# An antibody against a MaoC-like domain-containing protein

A histidine sits in a loop of the target, a MaoC-like domain-containing protein, where the heavy and light chains of an antibody Fv meet it. All structures here are computed, and each change in binding comes from a model's rating of the predicted interface, not from measurement.

Target: MKFADLRAGMVITGGPLQVTEAEILEFARKFDPQWFHTDVQRAAEGRWGGLIASGWHTCALAMRMAVDAILHDSESFGSPGLGEVSWRVPVRPGDTLTLHARVQGARVSASRNDLGIVNWAWVVDNQHGETVLELDATSLFDLSGDS

Starting antibody: VH: QVQLQQSDAELVKPGASVKISCKASGYPFTYSQMHWAKQKPEQGLEWIGYIYPYIDEIKYNEKFKGKATLTADKSSSTAYMQLNSLTSEDSAVYFCKRGATGHWGQGTTLTVSS VL: DIQMTQSPASLSVSVGETVTITCRASENVVGRLAWYQQKQGKSPQLLVYAASILADGVPSRFSGSGSGTQYSLKINSLQSEDFGSYYCQHYDGRSHTFGGGTRLEIK

Here is the predicted structure of the unmutated complex.
Amino acid sequence: MKFADLRAGMVITGGPLQVTEAEILEFARKFDPQWFHTDVQRAAEGRWGGLIASGWHTCALAMRMAVDAILHDSESFGSPGLGEVSWRVPVRPGDTLTLHARVQGARVSASRNDLGIVNWAWVVDNQHGETVLELDATSLFDLSGDS
Amino acid sequence: QVQLQQSDAELVKPGASVKISCKASGYPFTYSQMHWAKQKPEQGLEWIGYIYPYIDEIKYNEKFKGKATLTADKSSSTAYMQLNSLTSEDSAVYFCKRGATGHWGQGTTLTVSS
Amino acid sequence: DIQMTQSPASLSVSVGETVTITCRASENVVGRLAWYQQKQGKSPQLLVYAASILADGVPSRFSGSGSGTQYSLKINSLQSEDFGSYYCQHYDGRSHTFGGGTRLEIK
């Protein structure tokens, strides 16, 4: 989608995206090698009752769904950050995830006419309609090619 | 395999209370939301609320605050809904369900009769 | 609370026909919408979640669509086992309103 396609109140859905045990282990071994993300047997006996994905992996999965649904072939060129990020229900091997993105606002920067700014809320649900992730995001769009 | 086994049908008098149970198996009960819904005969469904046992989070539909009380026993993987100050309007089938869209229990019929 | 207006309330159709049931939300529900089938005396069974994703084991003749405030469930080539009641539901963690239902009767 292009910046011009994005307006306040607009909703974009991403996914479905299935998460496998192998993917959870691969991410966690590299980036969050805590035992409840990497040791299947120990995780099964732990407080989570089984292996769960890193919360950072869940953010990466949200970003992948957003890229596939929205940002691929767009003028997107980065983000200054996230607002609140909340991990709710854990992500487990075999879960199917969906992204539900609501555009809160889209504007051209007051000081830079070549800079588009989009504020949005992202919610990721599992196949049971339970929220696994909520976040606020800001995305930057390069409008210098618009004439 | 996910299974939700609810307690048996209840026949009670107006003004009484009842506690409906929902025993869960086949999924991580503590780390999932348990929802409850009401269905009157030949009518639609109403959402009552949920409990998320891991953090003791409880949300109610405003219509059911004071009417319903949700609890959970993590050690037995059993959710409970208590209904208070019963009237004939509380006569319905009550369902537990995993998550907002998940598996449904078989239902518990409540009949409030004078 | 978000109101869900479901139509039609009842429908009498023949096996092999295509059926569309609609659900209108009073507010944007962000595609967080499910469809259920309920046979007489049974619990509801999930057909579709996230507006368009078929639940495991649901025949491909069922499909969900829509966005914003307008959603539809379509049944292609209706089978005799498809009769019963159908409900939509939105879900957002705070409000979980069901539609009033559609009774589907085989002619």

Numbering runs sequentially along each chain. The histidine is target H128, and each step modifies the running best.

## The histidine loop

What does light-chain Y49→S do, where a framework tyrosine packs on target Q127? The variant ranks lower. Serine makes no steady contact, probably because it is too short to reach.

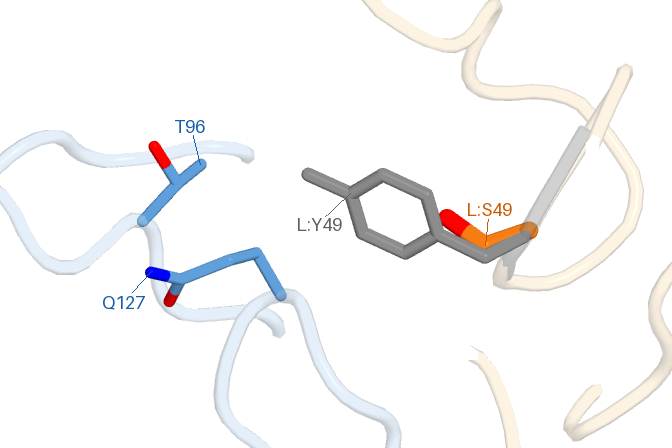
Light-chain Y49→S near target T96 and Q127, with the old side chain gray, the new one orange and target residues blue. Each close-up shows one of several predicted models, with close polar atoms joined by dashes; the text counts only contacts that most of the models share.

What about heavy-chain R98→G + G99→R + T101→S, in CDR-H3? R98 packs on target H128, G99 grazes H128 and E130, and T101 hydrogen-bonds to the target backbone from Q127 to G129. Computed binding drops sharply, and the model cannot place the antibody with confidence. The fit around this loop is probably disrupted, though no single substitution can be blamed.

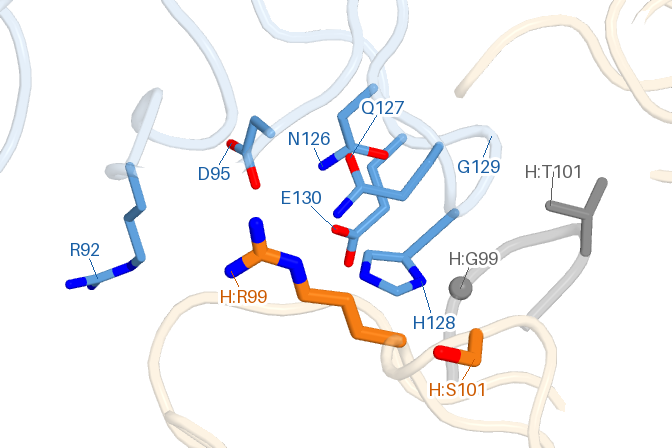
Heavy-chain T101→S and G99→R, laid onto the earlier pose, beside target N126 through E130.

## The flanks and center of the site

How does heavy-chain I55→W + E57→Q fare with light-chain N28→Q? I55 has no steady contact, E57 forms a salt bridge with target R88, and N28 hydrogen-bonds to target G9 and R102. The modelled interaction gets stronger, making this the running best. W55 packs on target W48, and heavy-chain Y54 now packs on target R47. Q57 loses the salt bridge, while Q28 keeps the bond to G9. The added packing may outweigh the losses, but the credit cannot be divided.

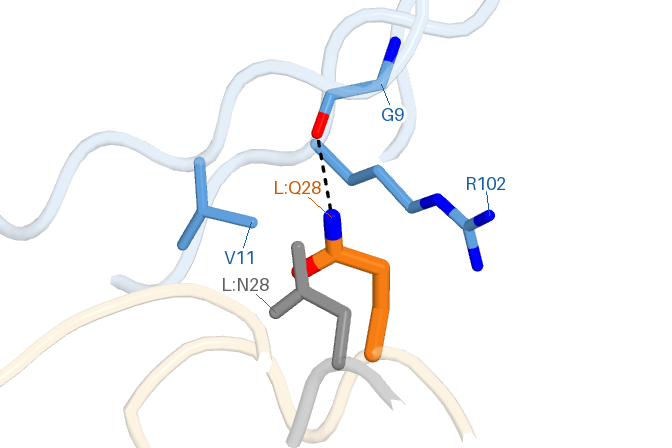
Light-chain N28→Q near target G9, V11 and R102.

What follows from heavy-chain S32→N with light-chain R32→S + Y91→W? S32 only brushes target H128 and E130. R32 packs on target H100, forms a salt bridge with D125 and hydrogen-bonds to T131, while Y91 rests on target G129. The variant ranks far worse, with no reliable pose. Lost charge pairing or crowding by the larger side chains could be responsible.

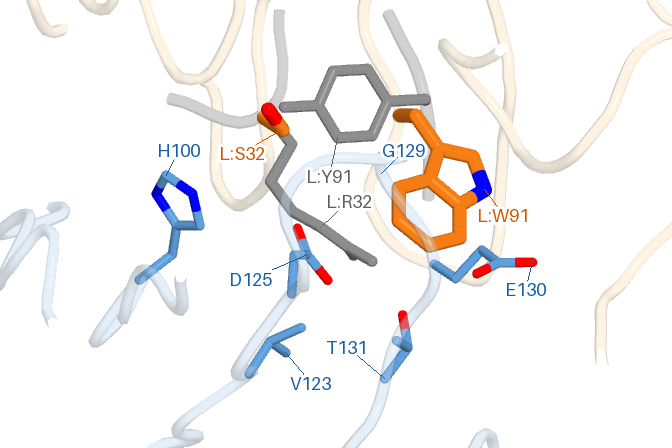
Light-chain Y91→W and R32→S near target H100, D125, G129 and T131.

What happens with heavy-chain G99→D alone, where glycine skims target H128 and E130? Computed binding falls steeply, and the pose becomes uncertain. Aspartate might repel E130, but since the earlier arginine variant also lost its pose, a need for glycine's smallness or flexibility fits both.

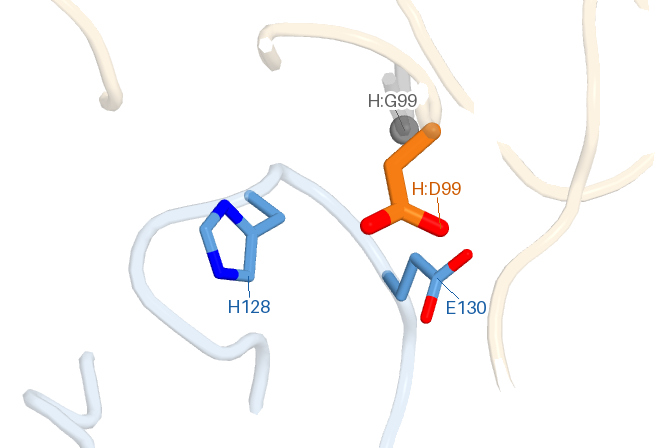
Heavy-chain G99→D near target H128 and E130.

How does heavy-chain W55→R compare, given that the tryptophan packs on target W48? The ranking is about the same, so W55 stays. Arginine finds no steady partner, heavy-chain Y31 shifts toward target R47, and heavy-chain P28 picks up target R92. The tryptophan's packing appears replaceable.

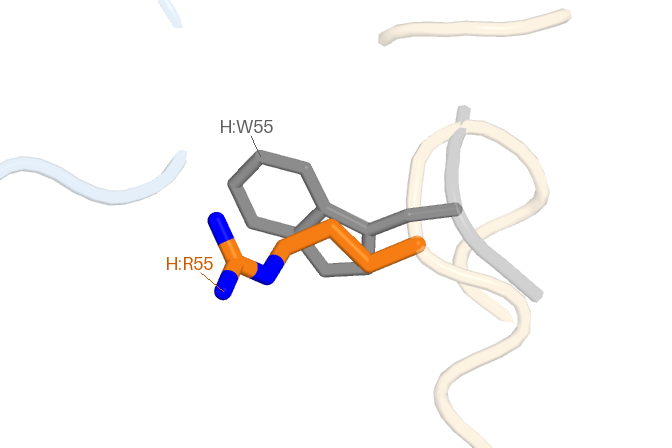
Heavy-chain W55→R, with the old binder laid onto the new pose and no target residue close enough to draw.

What is the effect of light-chain Y91→S, where the ring lies on target G129? The modelled interaction weakens. Serine hardly reaches G129. Glycine leaves its backbone exposed, and a flat ring probably covers that surface better.

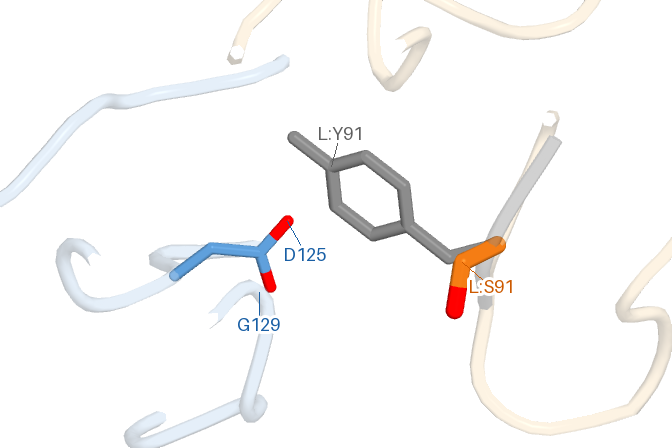
Light-chain Y91→S near target D125 and G129.

## Around target R47, W48 and R88

What comes of heavy-chain Y31→F + Y54→S with light-chain I53→T? Y31 hydrogen-bonds to the backbone of target G49 and packs on G49 and R92. Y54 bonds to target R47 and packs on R47 and W48, and I53 packs on target P16. The variant ranks lower. F31 packs on target G49, G50 and R92 but has no hydroxyl to bond with, S54 keeps only glancing contact, and T53 leaves P16. Light-chain R94 also approaches the like-charged target R88. Any of these could contribute.

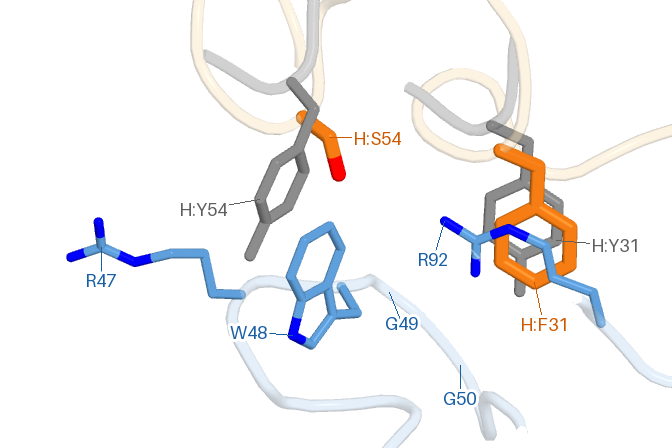
Heavy-chain Y31→F and Y54→S near target R47 through G50 and R92.

And if heavy-chain Y31→F + Y54→S comes with W55→L, replacing the tryptophan that lies against target W48? Computed binding is essentially unchanged, and the running best stands. F31 packs on target R47 and W48, perhaps standing in for S54 and L55, which make no steady contact. Light-chain I53→T becomes a suspect in the previous step, although F31 also sits differently here.

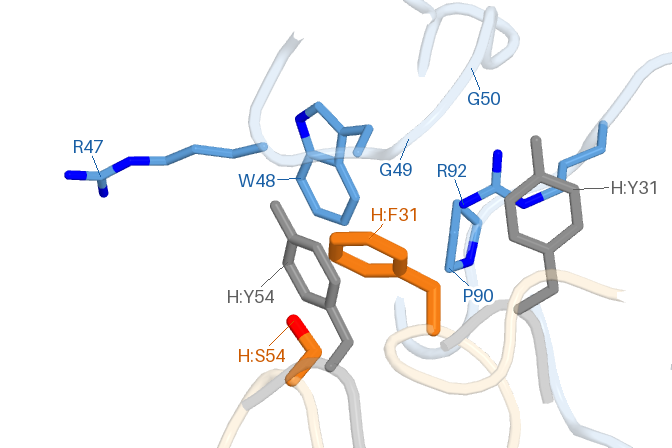
Heavy-chain Y31→F and Y54→S near target R47, W48, P90 and R92.

What about heavy-chain Y31→F + W55→R + Q57→E? Y31 contacts target G49 and R92, W55 contacts target W48, and Q57 has no steady partner. The combination is predicted to stabilize the complex and is carried forward. F31 packs on target R47, W48 and P90. R55 bonds to the backbone of target W87, though it lies near the positive R88. E57 restores the salt bridge to R88, and heavy-chain Y50 and Y52 hydrogen-bond to that residue too. W55→R alone was neutral, so the gain probably needs at least one of the other substitutions.

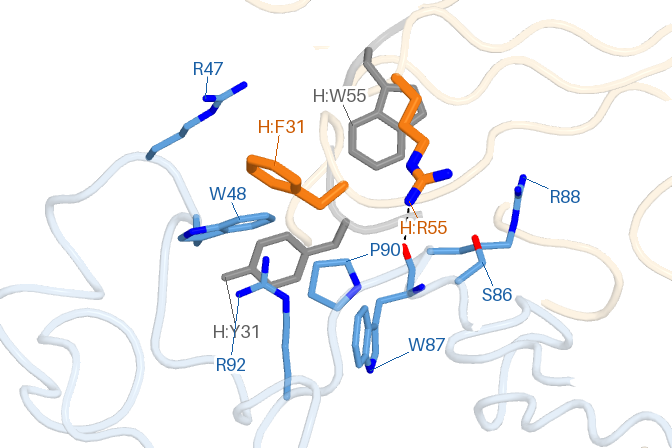
Heavy-chain Y31→F and W55→R near target R47, W48, W87, R88 and P90, with the old binder laid onto the new pose.

How does heavy-chain P28→D + E57→W fare with light-chain G31→T? P28 packs on target R92, E57 pairs with target R88, and G31 lightly touches target T13 and H100. The modelled interaction gets much weaker. D28 forms a salt bridge with R92, and T31 hydrogen-bonds to T13 and H100. However, W57 merely packs on R88, and heavy-chain Y52 and R55 lose their bonds to the target backbone. Disturbing the network around R88 may cost more than the new contacts return.

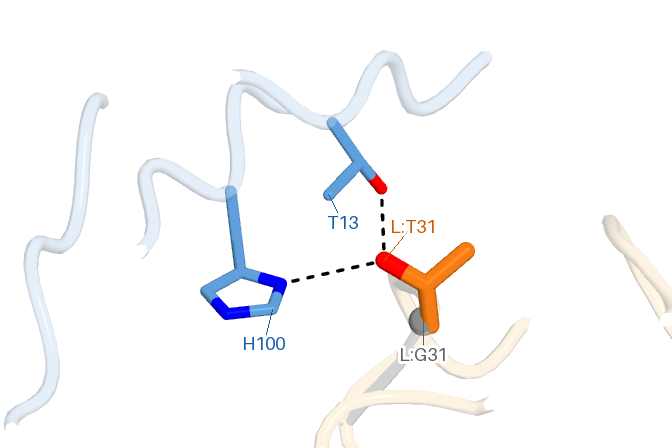
Light-chain G31→T near target T13 and H100.

## The strand face and target E130

What does light-chain R32→K + Y49→T + I53→N do? R32 engages target H100, D125 and T131, while Y49 and I53 pack on target Q127 and P16 respectively. Computed binding goes down. K32 keeps the packing and salt bridge but misses T131, T49 scarcely reaches Q127, and N53 stays on P16. Light-chain Q28 and V30 also lose contacts. The result suggests value in arginine's broad hydrogen-bonding tip or the ring at 49, without separating them.

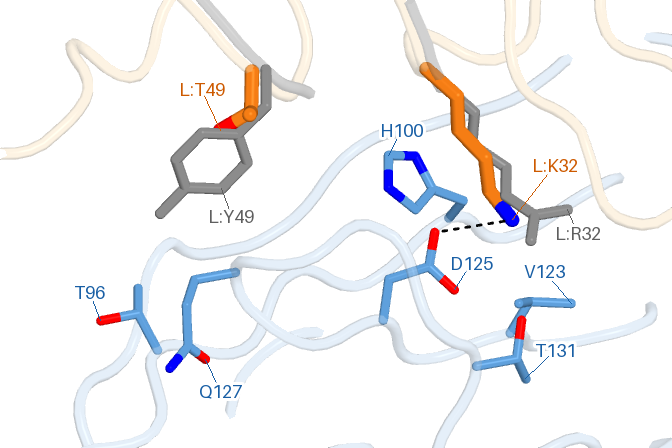
Light-chain R32→K and Y49→T near target H100, D125, Q127 and T131.

What about heavy-chain Q33→E, where glutamine packs on target E130 and bonds to it through the backbone? The variant ranks higher and becomes the running best. E33 keeps those contacts and adds packing and a salt bridge with target R88. Because this is a lone substitution, the gain belongs to it. Attraction to R88 apparently outweighs repulsion from E130.

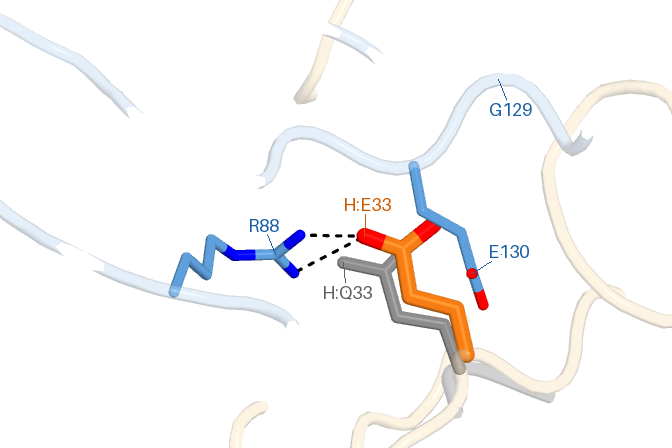
Heavy-chain Q33→E near target R88, G129 and E130.

What follows from heavy-chain E33→S with light-chain R32→H + Y49→F? E33 contacts target R88 and E130, R32 engages target H100, D125 and T131, and Y49 covers target Q127. The change is predicted to destabilize the complex greatly. S33 keeps only the backbone bond to E130, and heavy-chain Y50 lets go of R88. H32 hydrogen-bonds to H100 and D125 without a salt bridge, while F49 packs on target T96 and Q127. The lost charge pairs are the likeliest cause.

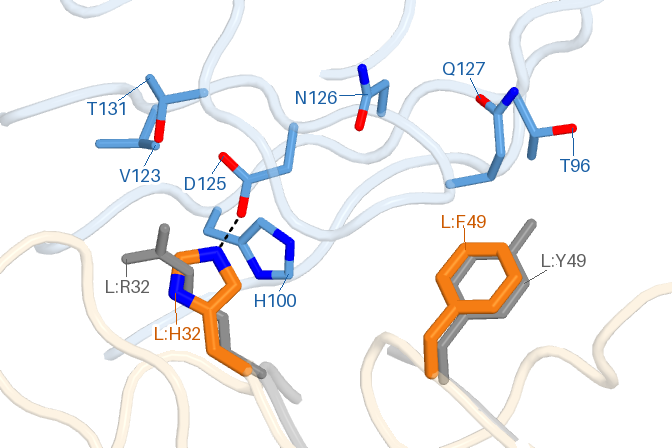
Light-chain R32→H and Y49→F near target T96, H100, D125 and Q127.

## The rim and neighboring loops

How does heavy-chain P28→S compare, where proline packs on target R92? Computed binding holds about level, and proline stays. Serine only grazes R92, suggesting that this contact contributes little.

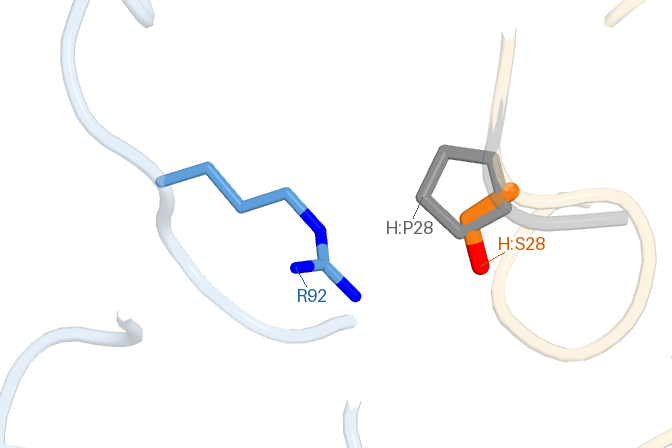
Heavy-chain P28→S near target R92.

What happens with heavy-chain Y54→N + G102→F and light-chain A50→M? Y54 packs on target W48, while G102 and A50 make faint contact with target H128 and T98 respectively. The variant ranks much lower. N54 has no steady contact, F102 packs on H128, and M50 packs on target T98 and H100. Heavy-chain T101 loses its bond to the backbone of target G129, so the added bulk may be displacing CDR-H3.

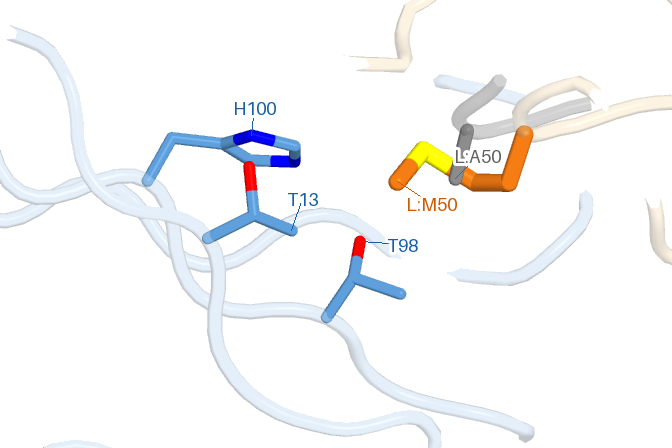
Light-chain A50→M near target T13, T98 and H100.

What comes of heavy-chain E33→Q with light-chain V30→I + I53→T? E33 contacts target R88 and E130, V30 packs on target V11 and makes a backbone bond with H100, and I53 packs on target P16. The modelled interaction gets weaker. I30 adds packing on target H100 and R102, and T53 stays on P16, but Q33 and heavy-chain Y50 both lose R88. Undoing the earlier gain at 33 is the most plausible reason.

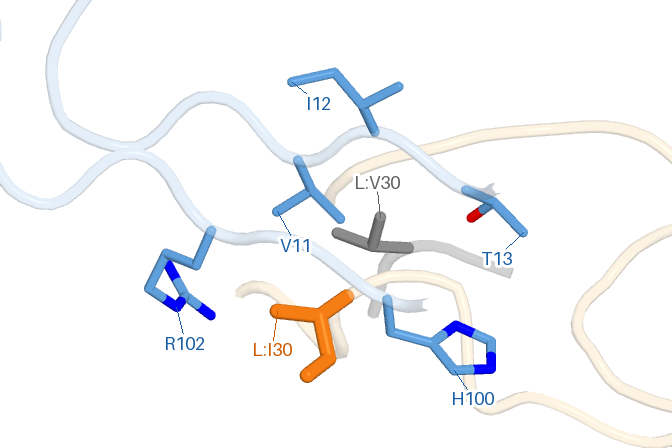
Light-chain V30→I near target V11, H100 and R102.

## The whole interface

The best design overall comes from the heavy-chain Q33→E step and ranks far above the start. It carries heavy-chain Y31→F + Q33→E + I55→R and light-chain N28→Q, with heavy-chain E57 restored.

Final antibody: VH: QVQLQQSDAELVKPGASVKISCKASGYPFTFSEMHWAKQKPEQGLEWIGYIYPYRDEIKYNEKFKGKATLTADKSSSTAYMQLNSLTSEDSAVYFCKRGATGHWGQGTTLTVSS VL: DIQMTQSPASLSVSVGETVTITCRASEQVVGRLAWYQQKQGKSPQLLVYAASILADGVPSRFSGSGSGTQYSLKINSLQSEDFGSYYCQHYDGRSHTFGGGTRLEIK

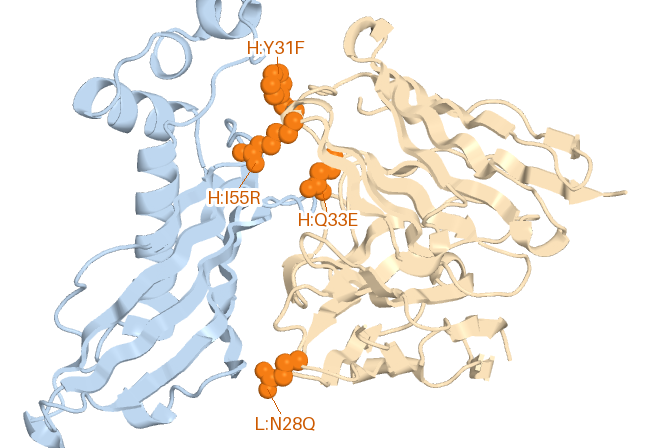
The whole final complex, with the target pale blue, the antibody pale orange and side chains that differ from the start as orange spheres.

The predictions favor acidic side chains facing target R88, most clearly heavy-chain E33 and probably E57, supported by hydrogen bonds from heavy-chain Y50 and Y52. At the target's H128 loop, they favor keeping heavy-chain G99 and the backbone bonds of A100 and T101, flanked by the rings of light-chain Y49 on target Q127 and Y91 on target G129. Light-chain R32 appears to suit target D125 and T131, though it is never changed alone. Heavy-chain F31 provides a nonpolar surface for target R47, W48 and P90, while heavy-chain positions 28 and 55 tolerate some variation.

The predictions argue against shrinking those light-chain tyrosines, removing the charge pairs or crowding CDR-H3. Extra contacts count for little in these models when they come with losses at target R88 or the histidine loop.